Designing a minibinder against a UspA family protein from Lactobacillaceae

The surface covered by the binder consisted of an exposed β-strand and the helices flanking it, on a UspA family nucleotide-binding protein from Lactobacillaceae. It offered backbone groups for strand pairing, a nonpolar patch on one side, and a cluster of charged and aromatic side chains on the other. All structures and binding outcomes described here were computed rather than measured.

Target sequence: MAQQHYTNILVPVDGSVQAELALKKAVALAQQSEHAHVDLLNVLRINHYGFYASGSMPGDVIHDLAQDATAYLTSLVETTRAATGFKELAIHVRFGNPKTVIAHEFVADHHNDLIVLGATGMSAVARMVEGSVTAYVSRMANIDVFVVRTDTTGAPIDTKQVVAKNREQPKLP

Starting sequence of the 64-residue minibinder: MKYVKKVNKKELKEVLKKFGAKYNAQISLDISEKNIDKKDEEIILSLTFKDEESKKEVLEKVFK

Co-folded model of the target and the binder:
């Protein structure tokens, strides 16, 4: 049986500690491969910003949202490089529905062979319930999906501590 | 149908101001940055249009 390593890893993030822990796990996996690359993705929901009457978003709003998302993703890359030395990271901002962008559209464009996700995100922080994005992607994606439930040492992620830390996180747009 | 352009941060700001002010949300926007090192600032702007007519109209107004 030939050994297979993941080489094009997609890590969606939403500002939650769970997603950031997923990134740490993904980088650890990527470092086991000679030529692995990580795509770090933030998907901004068009409907979330109150422009439902016109069906369009003003350019200044688009610019500010994209700038904020880019700054967040850049900060994650800088922290990751400093902590691990892993440099093969690209950042991406998309506007759309996170479920379909992550499960289908981004993967089709970027040819990822693995999606690494937190078990929950910002919206499902009060319960031990799998997030709606994670549930959809796990069921509907046509590539391997790795749902992170433990930290890089293998210890279970403490849900109460993560919920508390998410309250202190910068709000993504 | 996609339009892809390499831009710097100044160009991205100008394009987003023109794009958002004049065009509706039927156009998908993808902003990617491959070389995050300060020396090699490369940002890939991708616009996905529903048809060729929308693409032509938008590109003439955004990039001319």
């Amino acid at each position: 049986m030939a050994q297979q390593h993941y080489t094009n890893i997609l890590v969606p993030v939403d500002g939650s500690v769970q997603a950031e822990l997923a990134l740490k796990k993904a980088v650890a996996l990527a470092q086991q491969s000679e030529h692995a690359h990580v795509d770090l993705l933030n998907v901004l929901r068009i409907n979330h910003y109150g422009f439902y009457a016109s069906g369009s978003m003003p350019g200044d709003v688009i610019h500010d949202l994209a700038q904020d998302a880019t700054a967040y993703l850049t900060s994650l890359v800088e922290t990751t490089r400093a902590a691990t030395g892993f440099k093969e990271l690209a950042i991406h901002v998309r506007f759309g529905n996170p479920k379909t962008v992550i499960a289908h559209e981004f993967v089709a464009d970027h040819h990822n062979d693995l999606i690494v996700l937190g078990a929950t995100g910002m919206s499902a922080v009060a319960r031990m319930v799998e997030g709606s994005v994670t549930a959809y992607v796990s069921r509907m994606a046509n590539i391997d999906v790795f749902v992170v439930r433990t930290d890089t040492t293998g210890a279970p992620i403490d849900t109460k501590q993560v919920v508390a830390k998410n309250r202190e996180q910068p709000k993504l747009p | 149908m996609k339009y892809v352009k390499k831009v710097n941060k100044k160009e991205l700001k100008e394009v987003l101001k023109k794009f958002g002010a004049k065009y509706n949300a039927q156009i998908s926007l993808d902003i990617s940055e491959k070389n995050i090192d300060k020396k090699d600032e490369e940002i890939i702007l991708s616009l996905t249009f529903k048809d060729e007519e929308s693409k032509k109209e938008v590109l003439e107004k955004v990039f001319k």

In the starting model, Leu29, Ile31 and Glu33 of the binder's second strand made backbone hydrogen bonds with target Phe95, Val93 and Ile91, respectively. The binder's first helix lay against target Ile62 and His63, while the loop after the second strand reached target Val77 and Arg81. Each round was compared with the parent sequence, the best design up to that point, and mutations were carried forward only where stated. All mutations were in the binder.

1. The mutation p.Gly20Tyr, in the first helix, left predicted binding about the same. Glycine had grazed target Met57, Pro58, Gly59 and Ile62, and tyrosine only brushed Ser56, Met57 and Ile62. The ring apparently found room but little to grip.

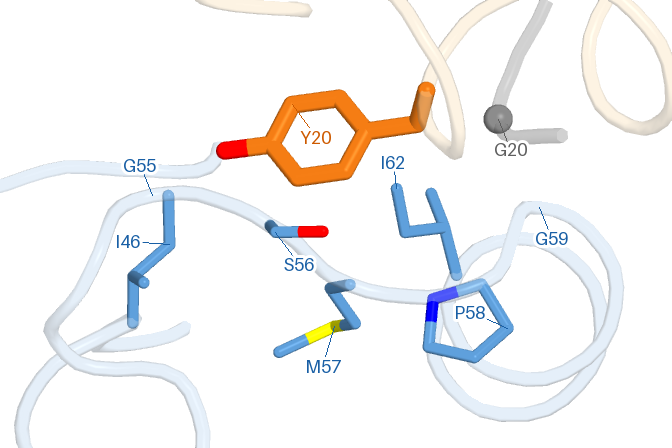
The p.Gly20Tyr site, with the old residue in gray, the new side chain in orange and target residues, including Ser56, Met57 and Ile62, in blue. In every panel, a dashed line is a polar contact in that particular model; the text counts only contacts that most of the models share.

2. Together, p.Leu29Lys and p.Asp30His in the second strand scored below the parent sequence. Leucine had rested on target Phe95, and aspartate had formed a salt bridge with target Arg94. The variant could not be placed reliably; losing either the nonpolar side chain or the negative charge may have been responsible.

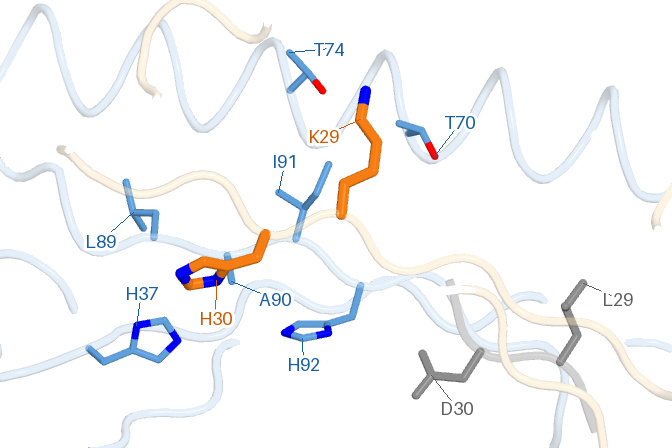
The p.Leu29Lys and p.Asp30His variant laid onto the parent pose, with target residues including Ala90, Ile91 and His92.

3. With p.Asp30Glu, the modelled interface improved, and the mutation was kept. Glutamate preserved the salt bridge with target Arg94, while also contacting target Phe106 and His110 and hydrogen bonding to the latter. Its extra methylene probably supplied the necessary reach, although it brought the charge near acidic target Asp109. Elsewhere, binder Ile36 gained contact with target Thr74.

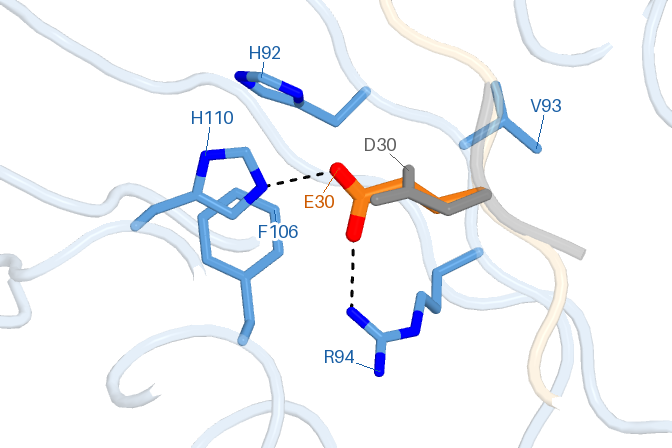
The p.Asp30Glu site with target Arg94, Phe106 and His110.

4. Combining p.Tyr23Leu, p.Glu30Pro and p.Ile36Asp was predicted to diminish binding greatly, and no dependable pose emerged. Binder Tyr23 had lacked a steady partner, but Glu30 had engaged target Arg94, and Ile36 had lain against target Thr74, Val77 and Ile91. Proline may have distorted the pairing strand, and aspartate would suit that largely nonpolar patch poorly, but their effects were not separated.

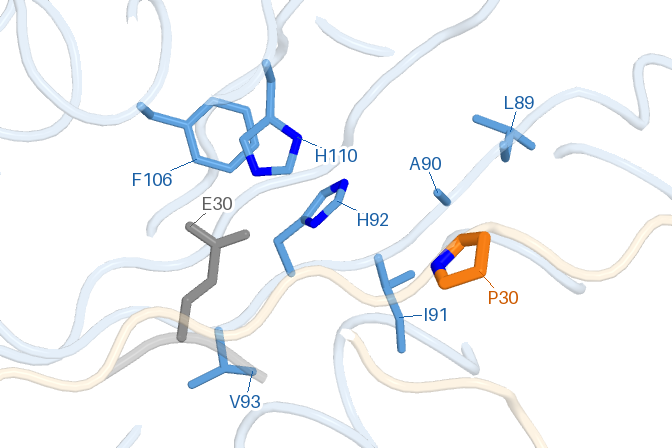
The p.Glu30Pro site superimposed on the parent pose, with target His92, Phe106 and His110.

5. The modelled interface deteriorated with p.Ile31Met, in the middle of the second strand. Methionine retained the backbone hydrogen bond with target Val93 and reached target Ala66, but the binder shifted, its Leu16 trading contact with target His63 for Gly59. The shorter, β-branched isoleucine, a good strand former, may have seated the binder better.

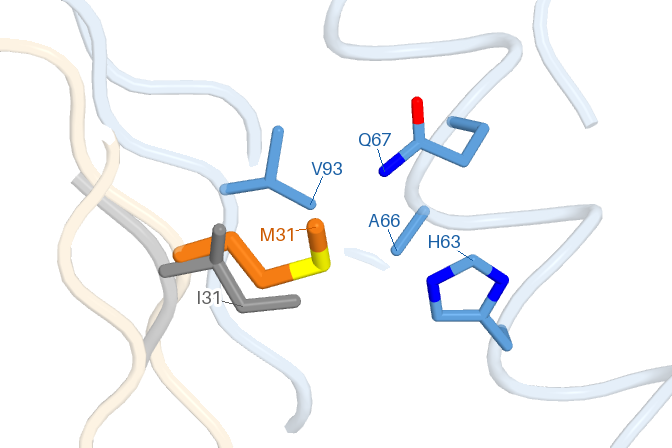
The p.Ile31Met site with target His63, Ala66 and Val93.

6. The pair p.Leu29Lys and p.Lys34Ser scored far below the parent sequence. These strand positions had contacted target Phe95 and Ala90, respectively, and their new contacts could not be established. The recurrence of Lys29 from round 2 suggested that a charge beside target Phe95 was unfavorable, although it was never tested alone.

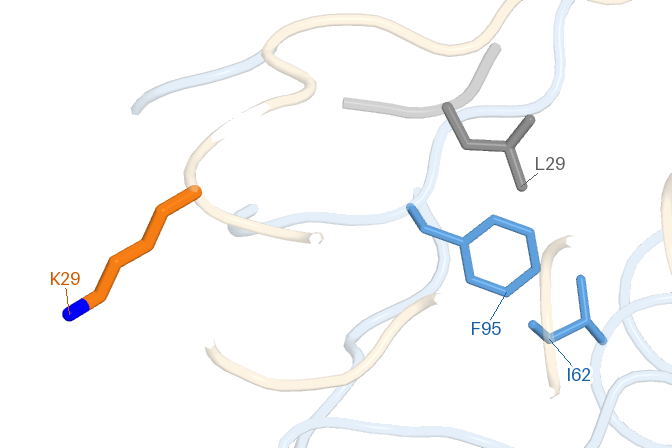
The p.Leu29Lys site overlaid on the parent pose, with target Ile62 and Phe95.

7. In the loop after the second strand, p.Asp37Gln was predicted to diminish binding. Aspartate had formed a salt bridge with target Arg81, whereas neutral glutamine simply lay against it. Contact alone apparently did not replace the attraction between opposite charges.

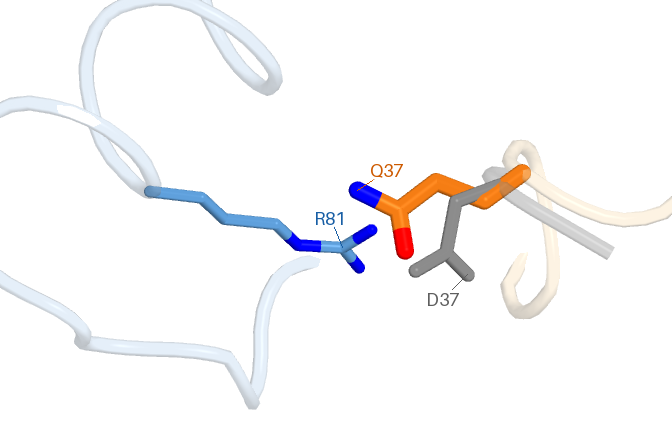
The p.Asp37Gln site with target Arg81.

8. With p.Lys13Ile, p.Glu30Pro and p.Ser32Lys, the modelled interface deteriorated sharply, leaving the binder's placement uncertain. In the parent sequence, Lys13 of the first helix had touched target His63, Glu30 had paired with target Arg94, and Ser32 had hydrogen bonded to target His92. Proline, with its constrained backbone and missing amide hydrogen, was again a plausible cause, though the other mutations could have contributed.

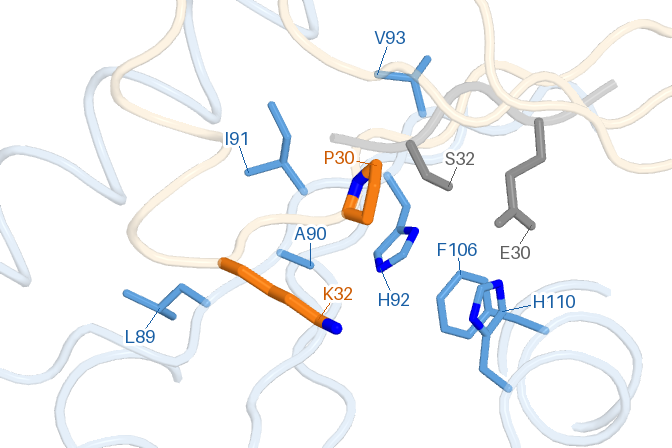
The p.Glu30Pro and p.Ser32Lys sites laid onto the parent pose, with target His92, Phe106 and His110.

9. The loop mutation p.Tyr23Met was predicted to boost binding and entered the parent sequence. Tyrosine had made no lasting contact, whereas methionine settled against target Phe95. A flexible nonpolar chain could presumably approach this ring in a way that the more rigid tyrosine could not.

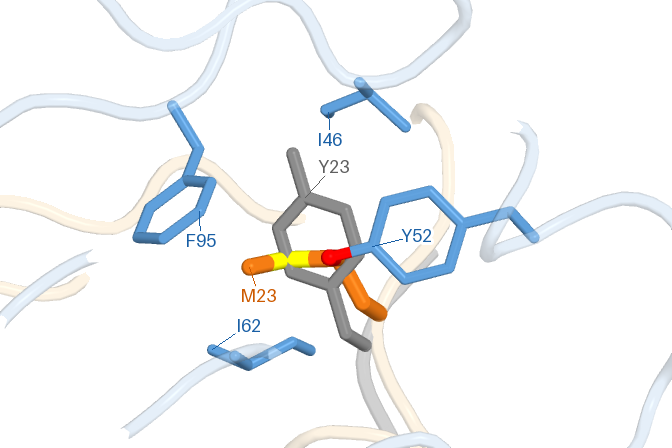
The p.Tyr23Met site with target Ile46, Tyr52, Ile62 and Phe95.

10. In the first helix, p.Leu16Phe with p.Lys17Leu scored far below the parent sequence. Phenylalanine kept leucine's contacts with target Ile62 and His63 and added Gly59, while position 17 still touched target Asp60 but lost its salt bridge there. Binder Glu30 gained a hydrogen bond to target His92. The ring's bulk or the lost charge pair may have outweighed these additions.

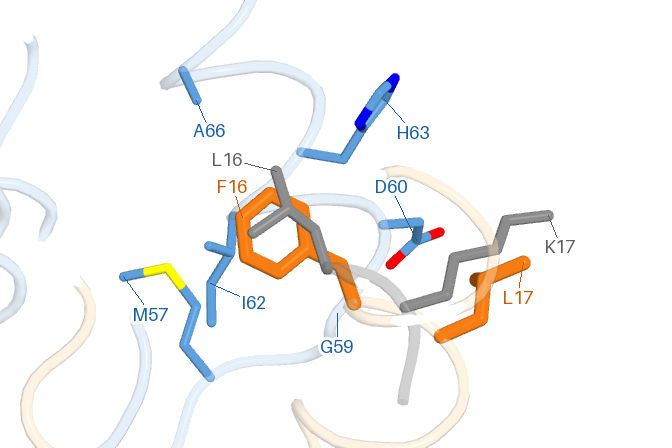
The p.Leu16Phe and p.Lys17Leu sites with target Gly59, Asp60, Ile62 and His63.

11. On its own, p.Ile31Arg was predicted to diminish binding severely. Isoleucine had paired through its backbone with target Val93, and no reliable arrangement was found with arginine. Taken with round 5, this suggested that the position tolerated long side chains poorly, especially a charged one.

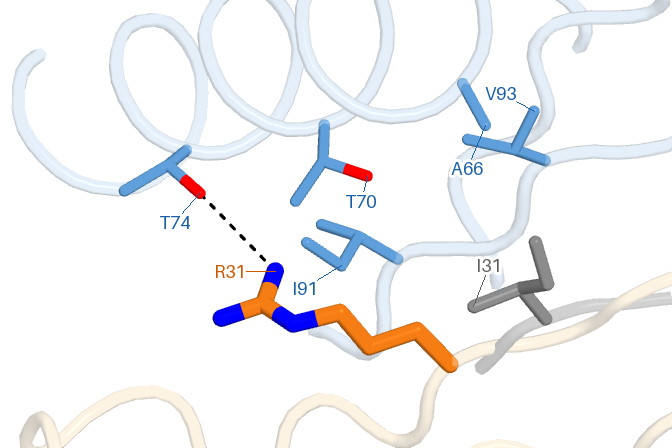
The p.Ile31Arg site with target Ala66, Thr70, Ile91 and Val93.

12. With p.Phe19Met and p.Lys22Val in the first helix, the modelled interface improved greatly, and both were retained. Neither original residue had steadily touched the target, nor did Val22, but Met19 nestled against target Ile62. Binder Lys17 and Ala25 gained contacts with target His63 and Tyr52, respectively, and binder Ile36 gained a backbone hydrogen bond to target Arg81. These scattered gains suggested a better overall fit, which could not be assigned to either mutation alone.

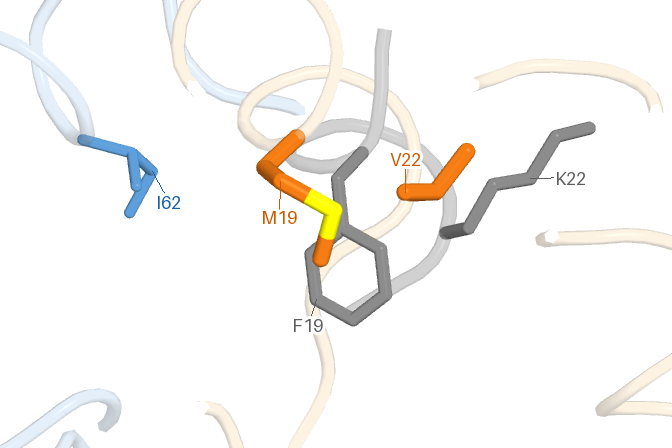
The p.Phe19Met and p.Lys22Val sites with target Ile62.

13. The combination of p.Glu33Ile, p.Lys34Tyr and p.Thr48Lys scored above the parent sequence and replaced it. Binder Ile33 maintained backbone pairing and packing with target Ile91, and Tyr34 covered target His92 as well as Ala90. On the third strand, position 48, previously without a steady partner, formed a salt bridge with target Asp109 despite lying near positively charged Arg94. Binder Lys2 lost its own bridge to that aspartate, and Lys17 lost contact with target Asp60. Broader packing, higher strand propensity or the new charge pair could each have helped.

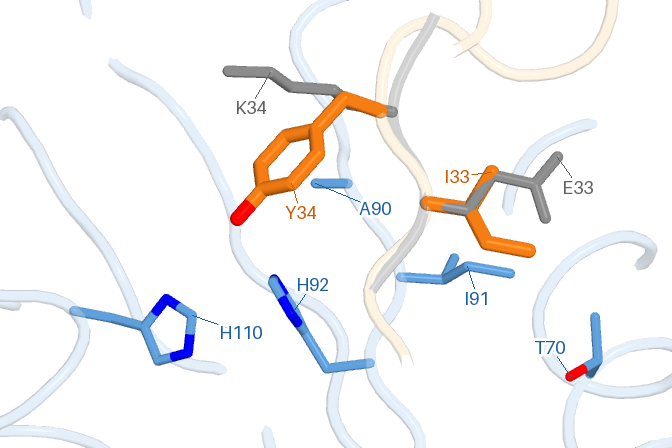
The p.Glu33Ile and p.Lys34Tyr sites with target Ala90, Ile91 and His92.

14. Introducing p.Lys38Glu and p.Lys48Arg left the modelled interface essentially level with that of the parent sequence. At loop position 38, a like-charge approach to target Arg81 became a salt bridge, and binder Arg48 preserved the bridge to target Asp109. The contacts did not explain why the better charge matching brought no gain.

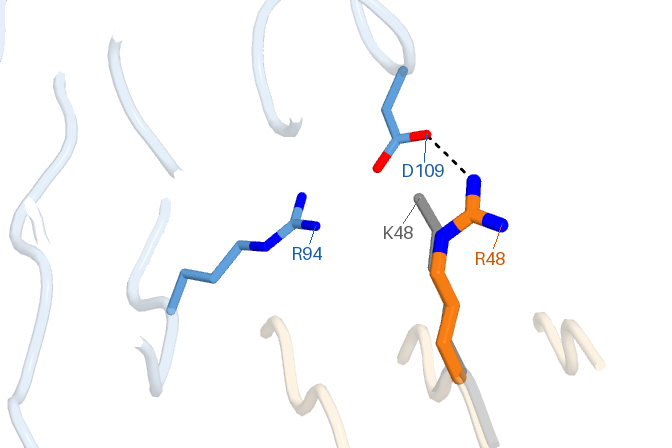
The p.Lys48Arg site with target Arg94 and Asp109.

15. The helix mutation p.Lys17Met scored about the same as the parent sequence. Methionine kept the contact with target His63 and added one with Asp60, so a charge here appeared dispensable. This cast suspicion on binder Phe16 in round 10, although Lys17 had still held a salt bridge in that earlier parent sequence.

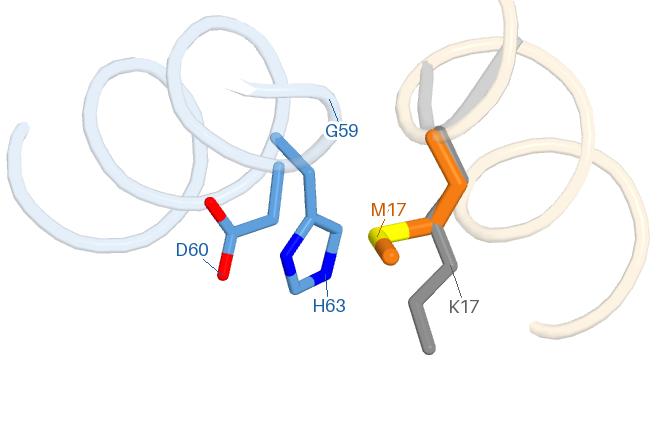
The p.Lys17Met site with target Gly59, Asp60 and His63.

16. The strand mutation p.Glu30Phe was predicted to diminish binding. Phenylalanine leaned on target Arg94 but lacked glutamate's salt bridge and its contacts with target Phe106 and His110. Binder Ser28 also lost a hydrogen bond to target Arg94, while binder Leu16 gained contact with target Ala66. The site seemed to reward charge and hydrogen bonding more than bulk.

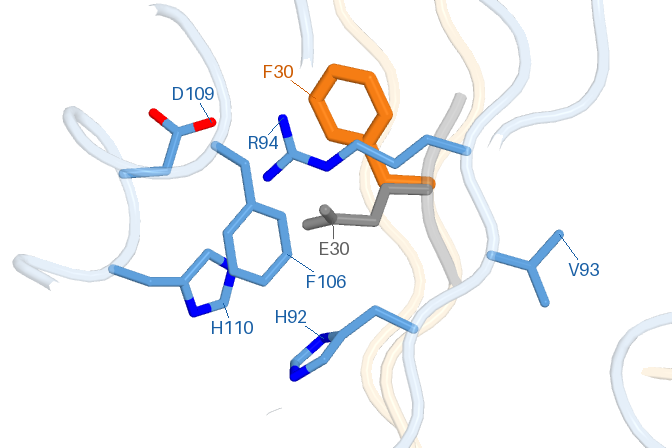
The p.Glu30Phe site with target Arg94, Phe106 and His110.

17. Predicted binding held steady with p.Ser32Asn, in the second strand. Asparagine, like serine, touched target His92 and hydrogen bonded to it, suggesting that either small polar residue could fill this role.

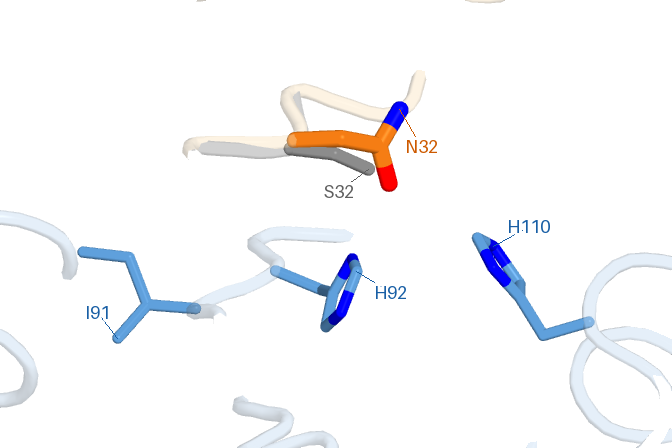
The p.Ser32Asn site with target Ile91, His92 and His110.

18. With p.Glu30Pro and p.Lys48Ser, the modelled interface deteriorated markedly, and the pose was unresolved. The mutations removed the side chains that had formed salt bridges with target Arg94 and Asp109. Every variant containing Pro30 had fared this way, consistent with a disrupted strand, although each also carried other mutations.

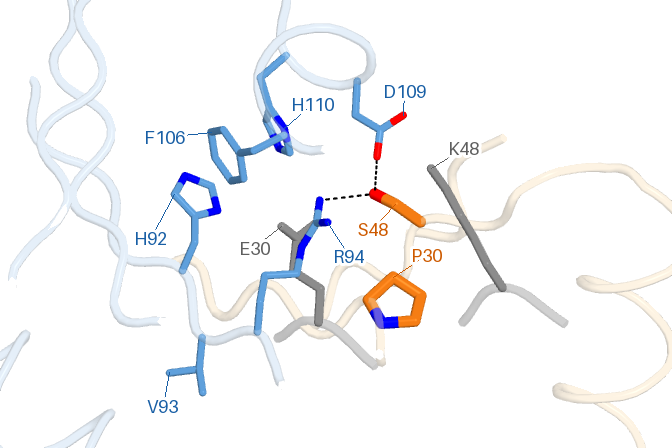
The p.Glu30Pro and p.Lys48Ser variant superimposed on the parent pose, with target Arg94, Asp109 and His110.

The best design overall was that of round 13, which had a confidently modelled interface and scored far above the starting sequence. It carried p.Phe19Met, p.Lys22Val, p.Tyr23Met, p.Asp30Glu, p.Glu33Ile, p.Lys34Tyr and p.Thr48Lys.

Final sequence: MKYVKKVNKKELKEVLKKMGAVMNAQISLEISIYNIDKKDEEIILSLKFKDEESKKEVLEKVFK

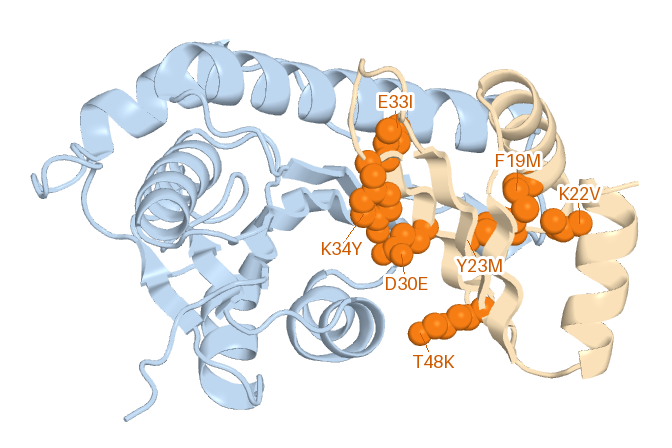
The final complex, with the target in pale blue, the binder in pale orange and side chains that differ from the start as orange spheres.

Against this target, the predictions favored a regular binder strand whose positions 29, 31 and 33 paired with the backbone of target Phe95, Val93 and Ile91, carrying leucine at the first and isoleucine at the other two. Between them, they favored glutamate at 30, reaching target Arg94, Phe106 and His110, and accepted serine or asparagine at 32 beside target His92. Binder Ile33, Tyr34 and Lys48, the last paired with target Asp109, were supported only as a group.

Around the strand, the predictions favored flexible nonpolar side chains at binder positions 19 and 23, where both methionines ended up against target Ile62. Binder Leu16 covered target His63, and binder Ile36 covered target Val77 and Ile91. Aspartate was preferred to glutamine at 37, although its salt bridge was absent from the final model, where it lay near acidic target Glu78. Single mutations argued against methionine or arginine at 31 and phenylalanine at 30, while combined mutations argued, less directly, against proline at 30, lysine at 29 and phenylalanine at 16.